Substitutions in a nanobody against a DUF1465 family protein

Target, a DUF1465 family protein from Polymorphobacter (possibly one domain of it): MLKNMEPAETLYAEAMTLAAAARAYFDPGGDGDAARARLRPASRLAVATESLRVTSRLLEIVSALIVRKAGGTPPERPRDFAPVPERMGGPGRVIVAAVRDLYMRTFAE

Starting nanobody, numbered sequentially rather than by an antibody scheme: QVQLVESGGALVQPGGSLRLSCAASGFTGPIFSVRWYRQAPGKEREWVAGMLVLTGTKSYEDSVKGRFTISRDDARNTVYLQMNSLKPEDTAVYYCNVRSEESYWGQGTQVTVSS

The two are predicted to dock like this:
């Protein structure tokens, strides 16, 4: 219902903040190490897969914002997300949700 | 249960100032961002200002830059919008928005700028 009219430079700043937050949490040696260390292999793989999707979505967001700044229209993207892994730690879940929200706002226009 | 309650909306003369508050309660996880939106009669809700909590980065819609300031008081769990040099075109219902795992909205507070 709500239309988001944020300028591209604001969305880009958000994308860069999320990229830094994702690296700080998901990279080896990051804040997510303790939560990841407690997981069985299947759950660890699911969390790793979702962290790679975070990176991929952020790259798509940045690419779309570049196209918009040049006066073009980015291609439409699917908005269907798989459930967040059940055993992902709380800060990781917020990062994933924030990236998905930014993705929706970027491609809704 | 998460609740956001805006307050501080009033009738003011052009050139006046107001400070809006958004009191947040019931959050169990981290907050990523806070934003203010406004909706004038007959118009779509539009973004006004935002702050990324992690970095403190603040951003503003062009027409309010230099006049409005977003801020946050962690101790009171409250977000503010300081509005200076108010103009009739700033008349709207103002809403706060908080991004955590979910997105949360307040019910809005009315700001009216009129002679």
């Amino acid at each position: 219902m709500l239309k988001n009219m944020e300028p591209a430079e604001t969305l880009y700043a958000e994308a860069m903040t999320l990229a830094a937050a994702a690296r700080a949490y998901f990279d080896p040696g990051g804040d997510g190490d303790a939560a990841r260390a407690r997981l069985r292999p299947a759950s660890r793989l699911a969390v790793a897969t979702e962290s790679l999707r975070v990176t991929s979505r952020l790259l798509e967001i940045v690419s779309a914002l570049i196209v918009r700044k040049a006066g073009g229209t980015p291609p439409e993207r699917p908005r269907d997300f798989a459930p967040v892994p059940e055993r992902m730690g709380g800060p990781g879940r917020v990062i994933v949700a924030a990236v998905r929200d930014l993705y929706m706002r970027t491609f809704a226009e | 249960q998460v609740q956001l309650v805006e307050s501080g909306g009033a009738l003011v003369q052009p050139g006046g100032s107001l400070r809006l508050s958004c009191a947040a309660s019931g959050f169990t996880g981290p907050i990523f961002s806070v934003r203010w939106y406004r909706q004038a009669p007959g118009k779509e809700r539009e973004w006004v200002a935002g702050m990324l909590v992690l970095t403190g980065t603040k951003s503003y819609e062009d027409s309010v830059k230099g006049r409005f300031t977003i801020s946050r008081d962690d101790a009171r769990n409250t977000v503010y919008l300081q509005m200076n040099s108010l103009k009739p075109e700033d008349t709207a219902v103002y809403y706060c928005n908080v991004r955590s795992e979910e997105s949360y909205w307040g019910q809005g507070t009315q700001v009216t700028v009129s002679s």

All structures and binding effects here are computed, not measured, and may be mistaken.

1. Problem: The binder's Leu52, in CDR2, rests against Glu14 and Thr17 on a target helix. Is L52Y a predicted upgrade? Solution: No, a large downgrade. The mutant has no dependable docked position, so its contacts are unknown. Tyrosine's long, rigid ring may not fit where leucine does. The starting design remains the incumbent, the best so far.

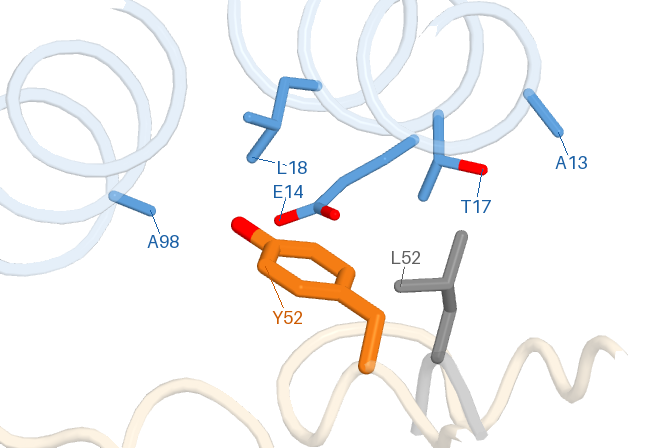
L52Y beside target Glu14 and Thr17, with the old side chain gray, the new one orange and target residues blue. In every panel, a dashed line is a polar contact in that particular model; some don't hold up in repeat predictions, and the text doesn't count them.

2. Problem: In CDR3, the binder's Glu101 lies against target Arg93 and forms a salt bridge with it. Identify the impact of E101Y on predicted binding strength. Solution: It falls sharply, and the mutant cannot be placed reliably. Losing the charge pair may contribute, as may the bulk of the ring. Glu101 stays.

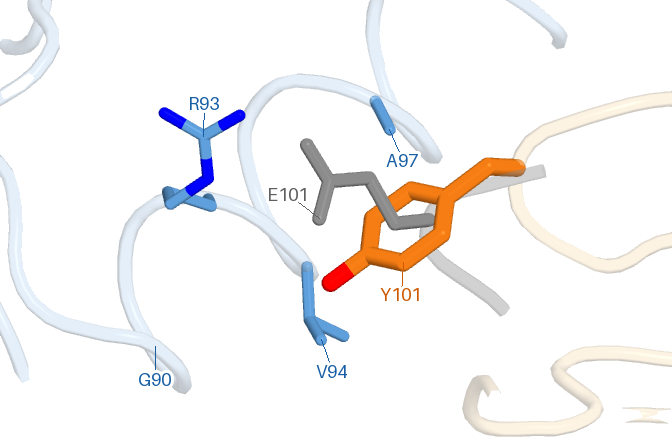
E101Y with target Gly90, Arg93, Val94 and Ala97.

3. Problem: The binder's Pro30, in CDR1, touches target Val94. Does P30Y leave predicted affinity intact? Solution: No, it actually increases. Tyr30 meets the same valine, so no new partner explains the gain. An aromatic ring may cover this nonpolar side chain better, or removing proline may let the loop relax. P30Y joins the incumbent.

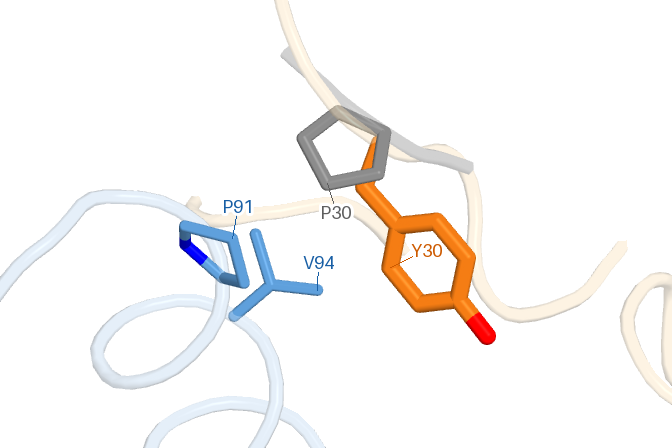
P30Y with target Pro91 and Val94.

4. Problem: The binder's Ser100, in CDR3, only grazes target Val94 and Ala97. Is S100T a predicted upgrade? Solution: No, a downgrade. Thr100 brushes the same residues just as lightly, so the contacts do not explain the loss. Branching next to the backbone may disfavor the loop's shape. Ser100 stays.

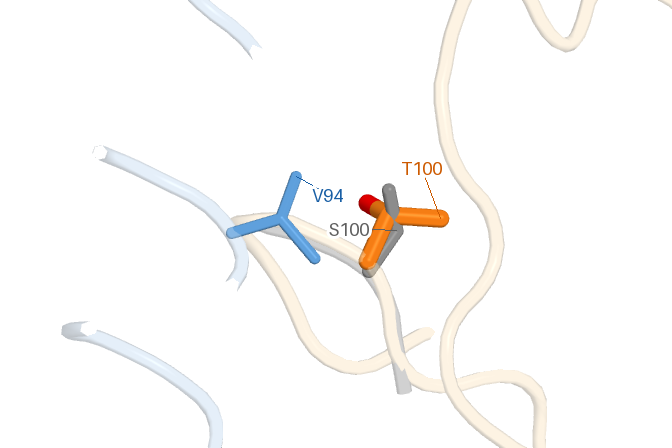
S100T beside target Val94.

5. Problem: The binder's Arg35, in CDR1, pairs with target Glu6 and Glu14 in the starting model. In the incumbent it instead forms a salt bridge with target Asp101, close to the like charge of target Arg105. Identify the impact of R35Y on predicted binding strength. Solution: It decreases greatly. The binder docks differently, with Tyr35 against target Ala13 and Glu14. The salt bridge probably matters more than any relief from repulsion, and Arg35 stays.

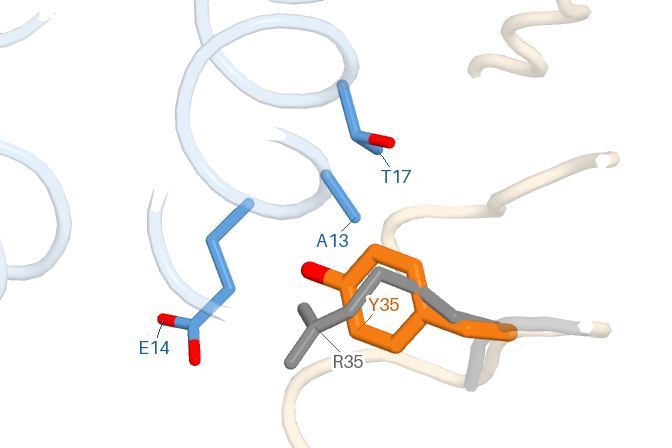
R35Y with target Ala13, Glu14 and Thr17, the old binder laid onto the new pose.

6. Problem: The binder's Gly29, in CDR1, makes no lasting contact with the target. Does G29F leave predicted affinity intact? Solution: No, it rises. Phe29 settles against target Gly90 and Val94, and binder Arg99 now reaches target Ala97. Meanwhile binder Leu54 leaves target Thr17, and binder Glu101 loses its contact and salt bridge with target Arg93. Burying more nonpolar surface apparently outweighs these losses, which also suggests that this bridge is dispensable. G29F is carried forward with P30Y.

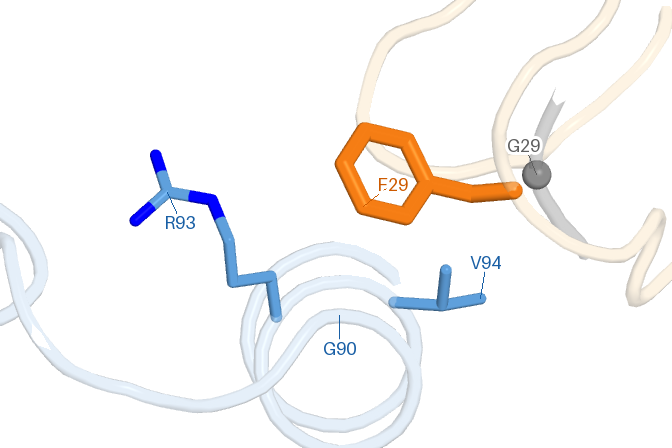
G29F with target Gly90, Arg93 and Val94.

7. Problem: Binder Arg35 pairs with target Asp101, while binder Leu52 sits against target Glu14 and Thr17. Is R35L/L52F a predicted upgrade? Solution: No, a steep downgrade, with no trustworthy binding arrangement. The substitutions cannot be judged separately, though each echoes an earlier loss: one removes the charge at 35 and the other puts a ring at 52. Neither is kept.

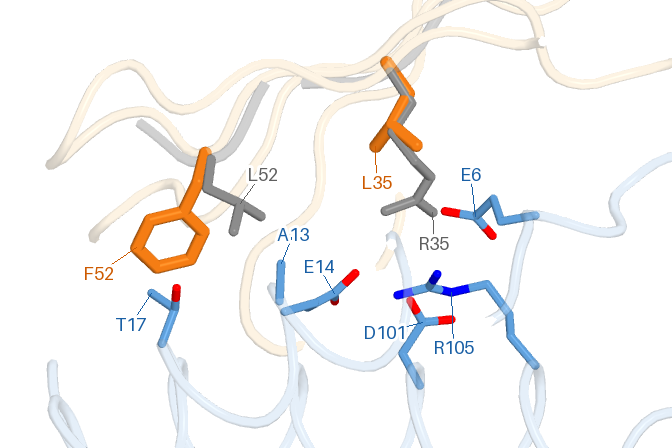
R35L/L52F laid onto the earlier design's pose, with target Glu14, Thr17, Asp101 and Arg105.

8. Problem: Binder Ser100 still sits at the fringe of target Val94 and Ala97. Identify the impact of S100P on predicted binding strength. Solution: It drops steeply, and the docking becomes uncertain. Proline restricts the backbone and removes its amide hydrogen. As with threonine, the cost may lie in the shape of CDR3. The incumbent stands.

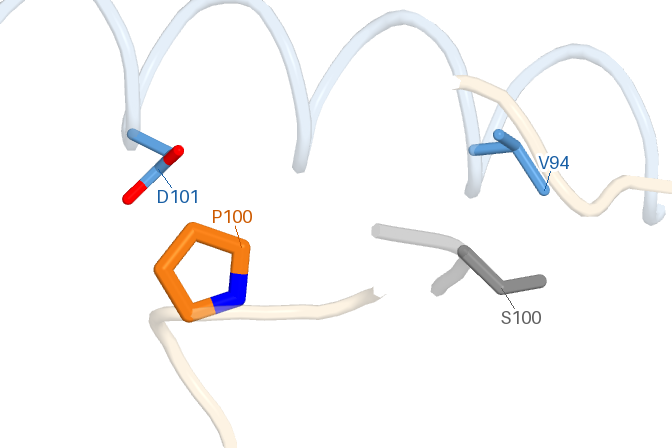
S100P laid onto the earlier design's pose, with target Val94 and Asp101.

9. Problem: The binder's Phe32, in CDR1, nestles among target Glu14, Thr17, Leu18 and Ala98, while binder Ser100 skims target Val94 and Ala97. Does F32I/S100L leave predicted affinity intact? Solution: No, it falls a long way, and no convincing complex emerges. Isoleucine may fill the ring's space poorly, and leucine may disturb CDR3, but either or both could be responsible. Both are dropped.

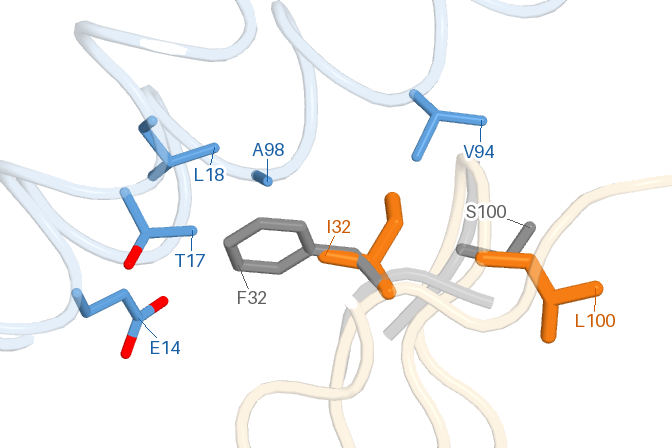
F32I/S100L laid onto the earlier design's pose, with target Glu14, Thr17, Leu18, Val94 and Ala98.

10. Problem: Binder Arg35 lies near both the negative Asp101 and the positive Arg105 of the target. Is the charge reversal R35D a predicted upgrade? Solution: No, a severe downgrade, leaving the binder's placement unresolved. Aspartate could in principle attract target Arg105, but it is short and would bring negative charge toward target Asp101 and Glu6. The site seems to prefer a long, positive side chain, so Arg35 stays.

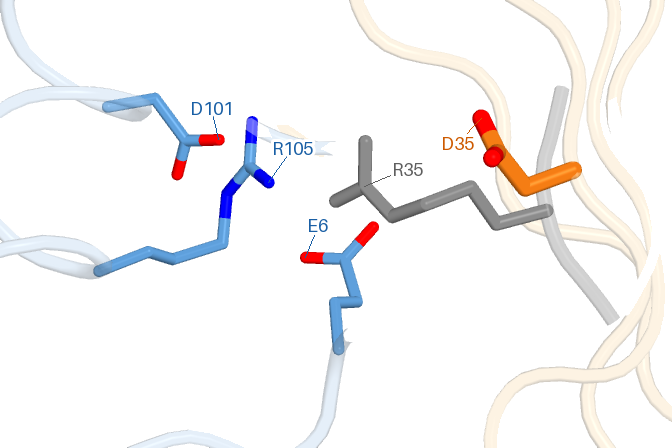
R35D with target Glu6, Asp101 and Arg105.

11. Problem: Binder Phe29 covers target Gly90 and Val94, and binder Phe32 contacts target Glu14, Thr17, Leu18 and Ala98. Identify the impact of F29N/F32L on predicted binding strength. Solution: It decreases heavily, with no reliable fit to the target. Removing both rings probably gives up much of CDR1's nonpolar contact, although this mutant cannot apportion the loss. Both phenylalanines stay.

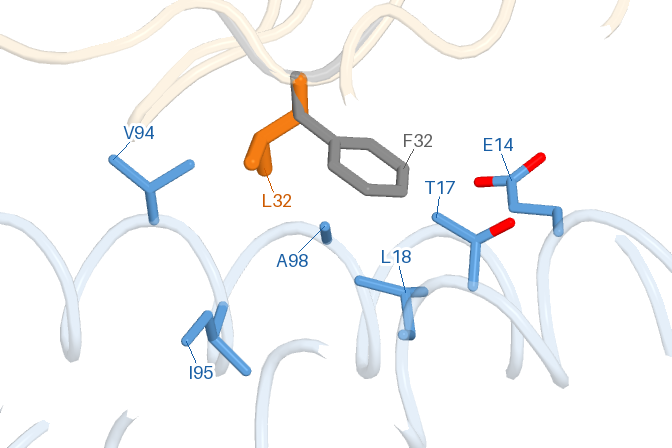
F32L from the double mutant, laid onto the earlier design's pose, with target Glu14, Thr17, Leu18, Val94 and Ala98.

12. Problem: The binder's Thr55, in CDR2, now just brushes target Thr17. Its Arg99, in CDR3, lies along target Ala97, Ala98 and Asp101 and forms a salt bridge with that aspartate. Does T55N/R99V leave predicted affinity intact? Solution: No, it improves. Asn55 hydrogen-bonds to target Thr17. Val99 keeps contact with target Ala98 and Asp101, giving up Ala97 and the bridge. The new hydrogen bond may help, and a compact nonpolar residue may suffice at 99 because binder Arg35 already pairs with the aspartate. Neither substitution can be credited alone, and both enter the incumbent.

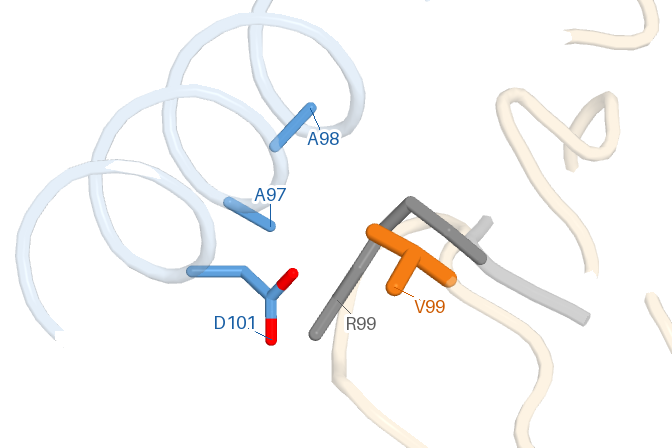
R99V from the double mutant, with target Ala97, Ala98 and Asp101.

13. Problem: Binder Tyr30 now rests on target Pro91 and Val94. Binder Arg35 pairs with target Asp101 and leans against target Arg105. Is Y30S/R35G a predicted upgrade? Solution: No, a major downgrade, and the model cannot settle on a complex. Shrinking both side chains removes an aromatic surface and a charge partner together, so their separate costs are unknown. The incumbent is unchanged.

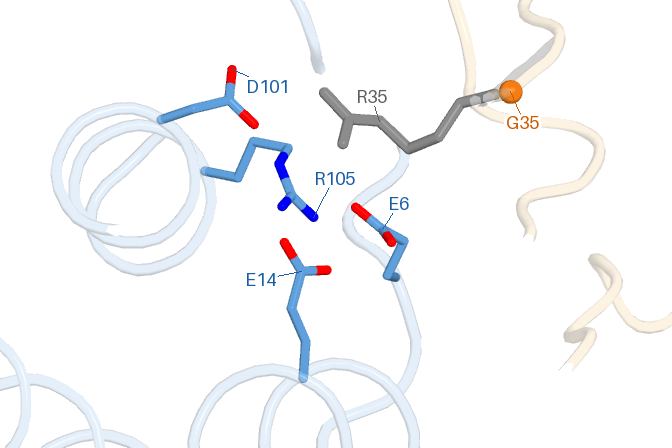
R35G from the double mutant, laid onto the earlier design's pose, with target Glu6, Glu14, Asp101 and Arg105.

14. Problem: Binder Phe32 spans target Glu14, Thr17, Leu18 and Ala98. Identify the impact of F32L alone on predicted binding strength. Solution: It decreases greatly. Leu32 keeps target Leu18 and Ala98 and picks up Val94, but loses Glu14 and Thr17. Binder Leu54 regains target Thr17 without rescuing the mutant. Being nonpolar is apparently not enough here, and the ring's breadth seems needed to span both helical segments. Phe32 stays.

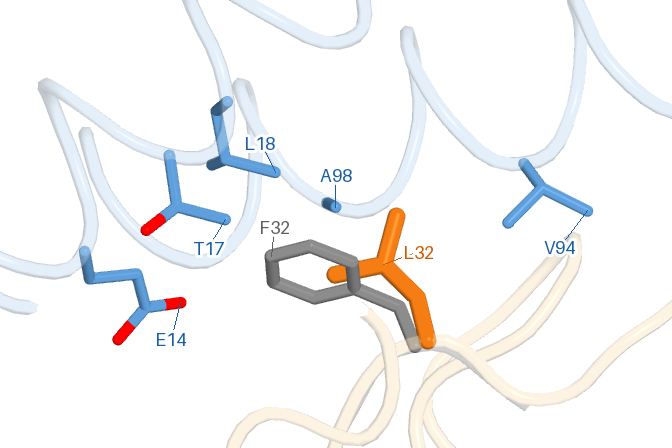
F32L with target Glu14, Thr17, Leu18, Val94 and Ala98.

15. Problem: In CDR3, binder Ser100 lightly touches target Val94, Ala97 and Ala98, and binder Glu102 grazes target Ala97. Does S100F/E102L leave predicted affinity intact? Solution: No, it drops markedly. Phe100 only skims target Val94 and Ala97, and Leu102 stays at the edge of Ala97. Binder Leu54 returns to target Thr17 and binder Glu101 again bridges to target Arg93, so the contacts do not explain the loss. The added nonpolar bulk may simply remain exposed. Neither substitution is kept.

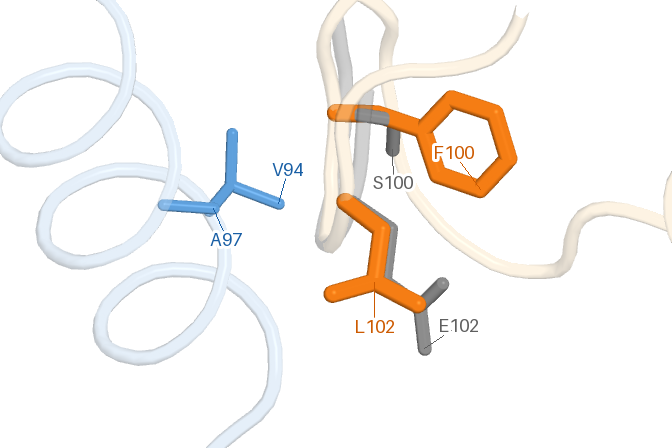
S100F/E102L with target Val94 and Ala97.

16. Problem: The binder's Ser103, in CDR3, hydrogen-bonds to target Asp101. Is S103T a predicted upgrade? Solution: No, more of a sidegrade. Thr103 makes the same hydrogen bond, suggesting that the hydroxyl does the work and the extra methyl matters little. The incumbent keeps Ser103.

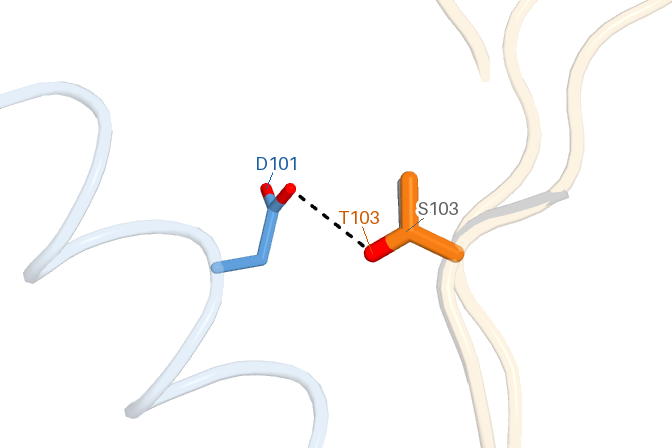
S103T beside target Asp101.

The best design overall is G29F/P30Y/T55N/R99V, which has a confidently modelled interface and is predicted to bind far better than the starting nanobody.

Final sequence: QVQLVESGGALVQPGGSLRLSCAASGFTFYIFSVRWYRQAPGKEREWVAGMLVLNGTKSYEDSVKGRFTISRDDARNTVYLQMNSLKPEDTAVYYCNVVSEESYWGQGTQVTVSS

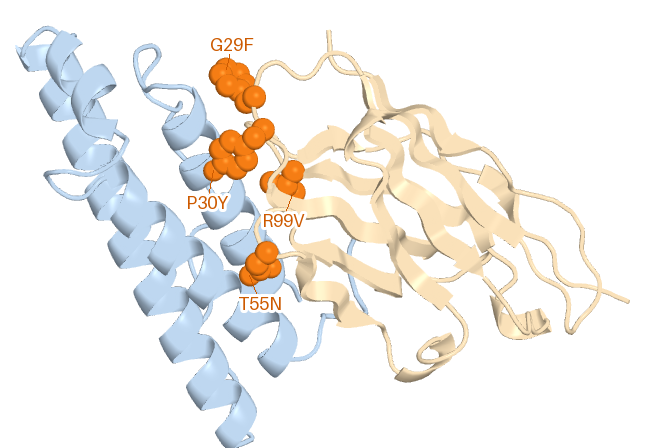
The whole final complex, with the target pale blue, the binder pale orange and side chains that differ from the start as orange spheres.

The predictions favor an aromatic CDR1 against this target. Binder Phe29 and Tyr30 cover the patch formed by target Gly90, Pro91, Arg93 and Val94, while binder Phe32 reaches from target Glu14, Thr17 and Leu18 across to Ala98. Around target Asp101, they favor arginine at binder position 35, despite the nearby target Arg105, and a small hydroxyl side chain at 103. Valine serves at binder position 99 and a hydrogen-bonding asparagine at 55, facing target Thr17, though these are only tested together. Leucine suits binder position 52, beside target Glu14 and Thr17.

The model also places binder Ser59 against target Thr10, and framework residues Tyr37 and Glu44 through Trp47 along the target's N-terminal stretch from Leu2 to Pro7. No mutant probes these contacts.

The predictions argue against replacing binder Arg35, trading Phe32 for an aliphatic residue, putting a ring at 52 or tyrosine at 101, and exchanging Ser100 for anything bulkier or more rigid. For this target, they favor added aromatic surface where it can lie against the Val94 patch from CDR1, with the charge pairing to target Asp101 preserved.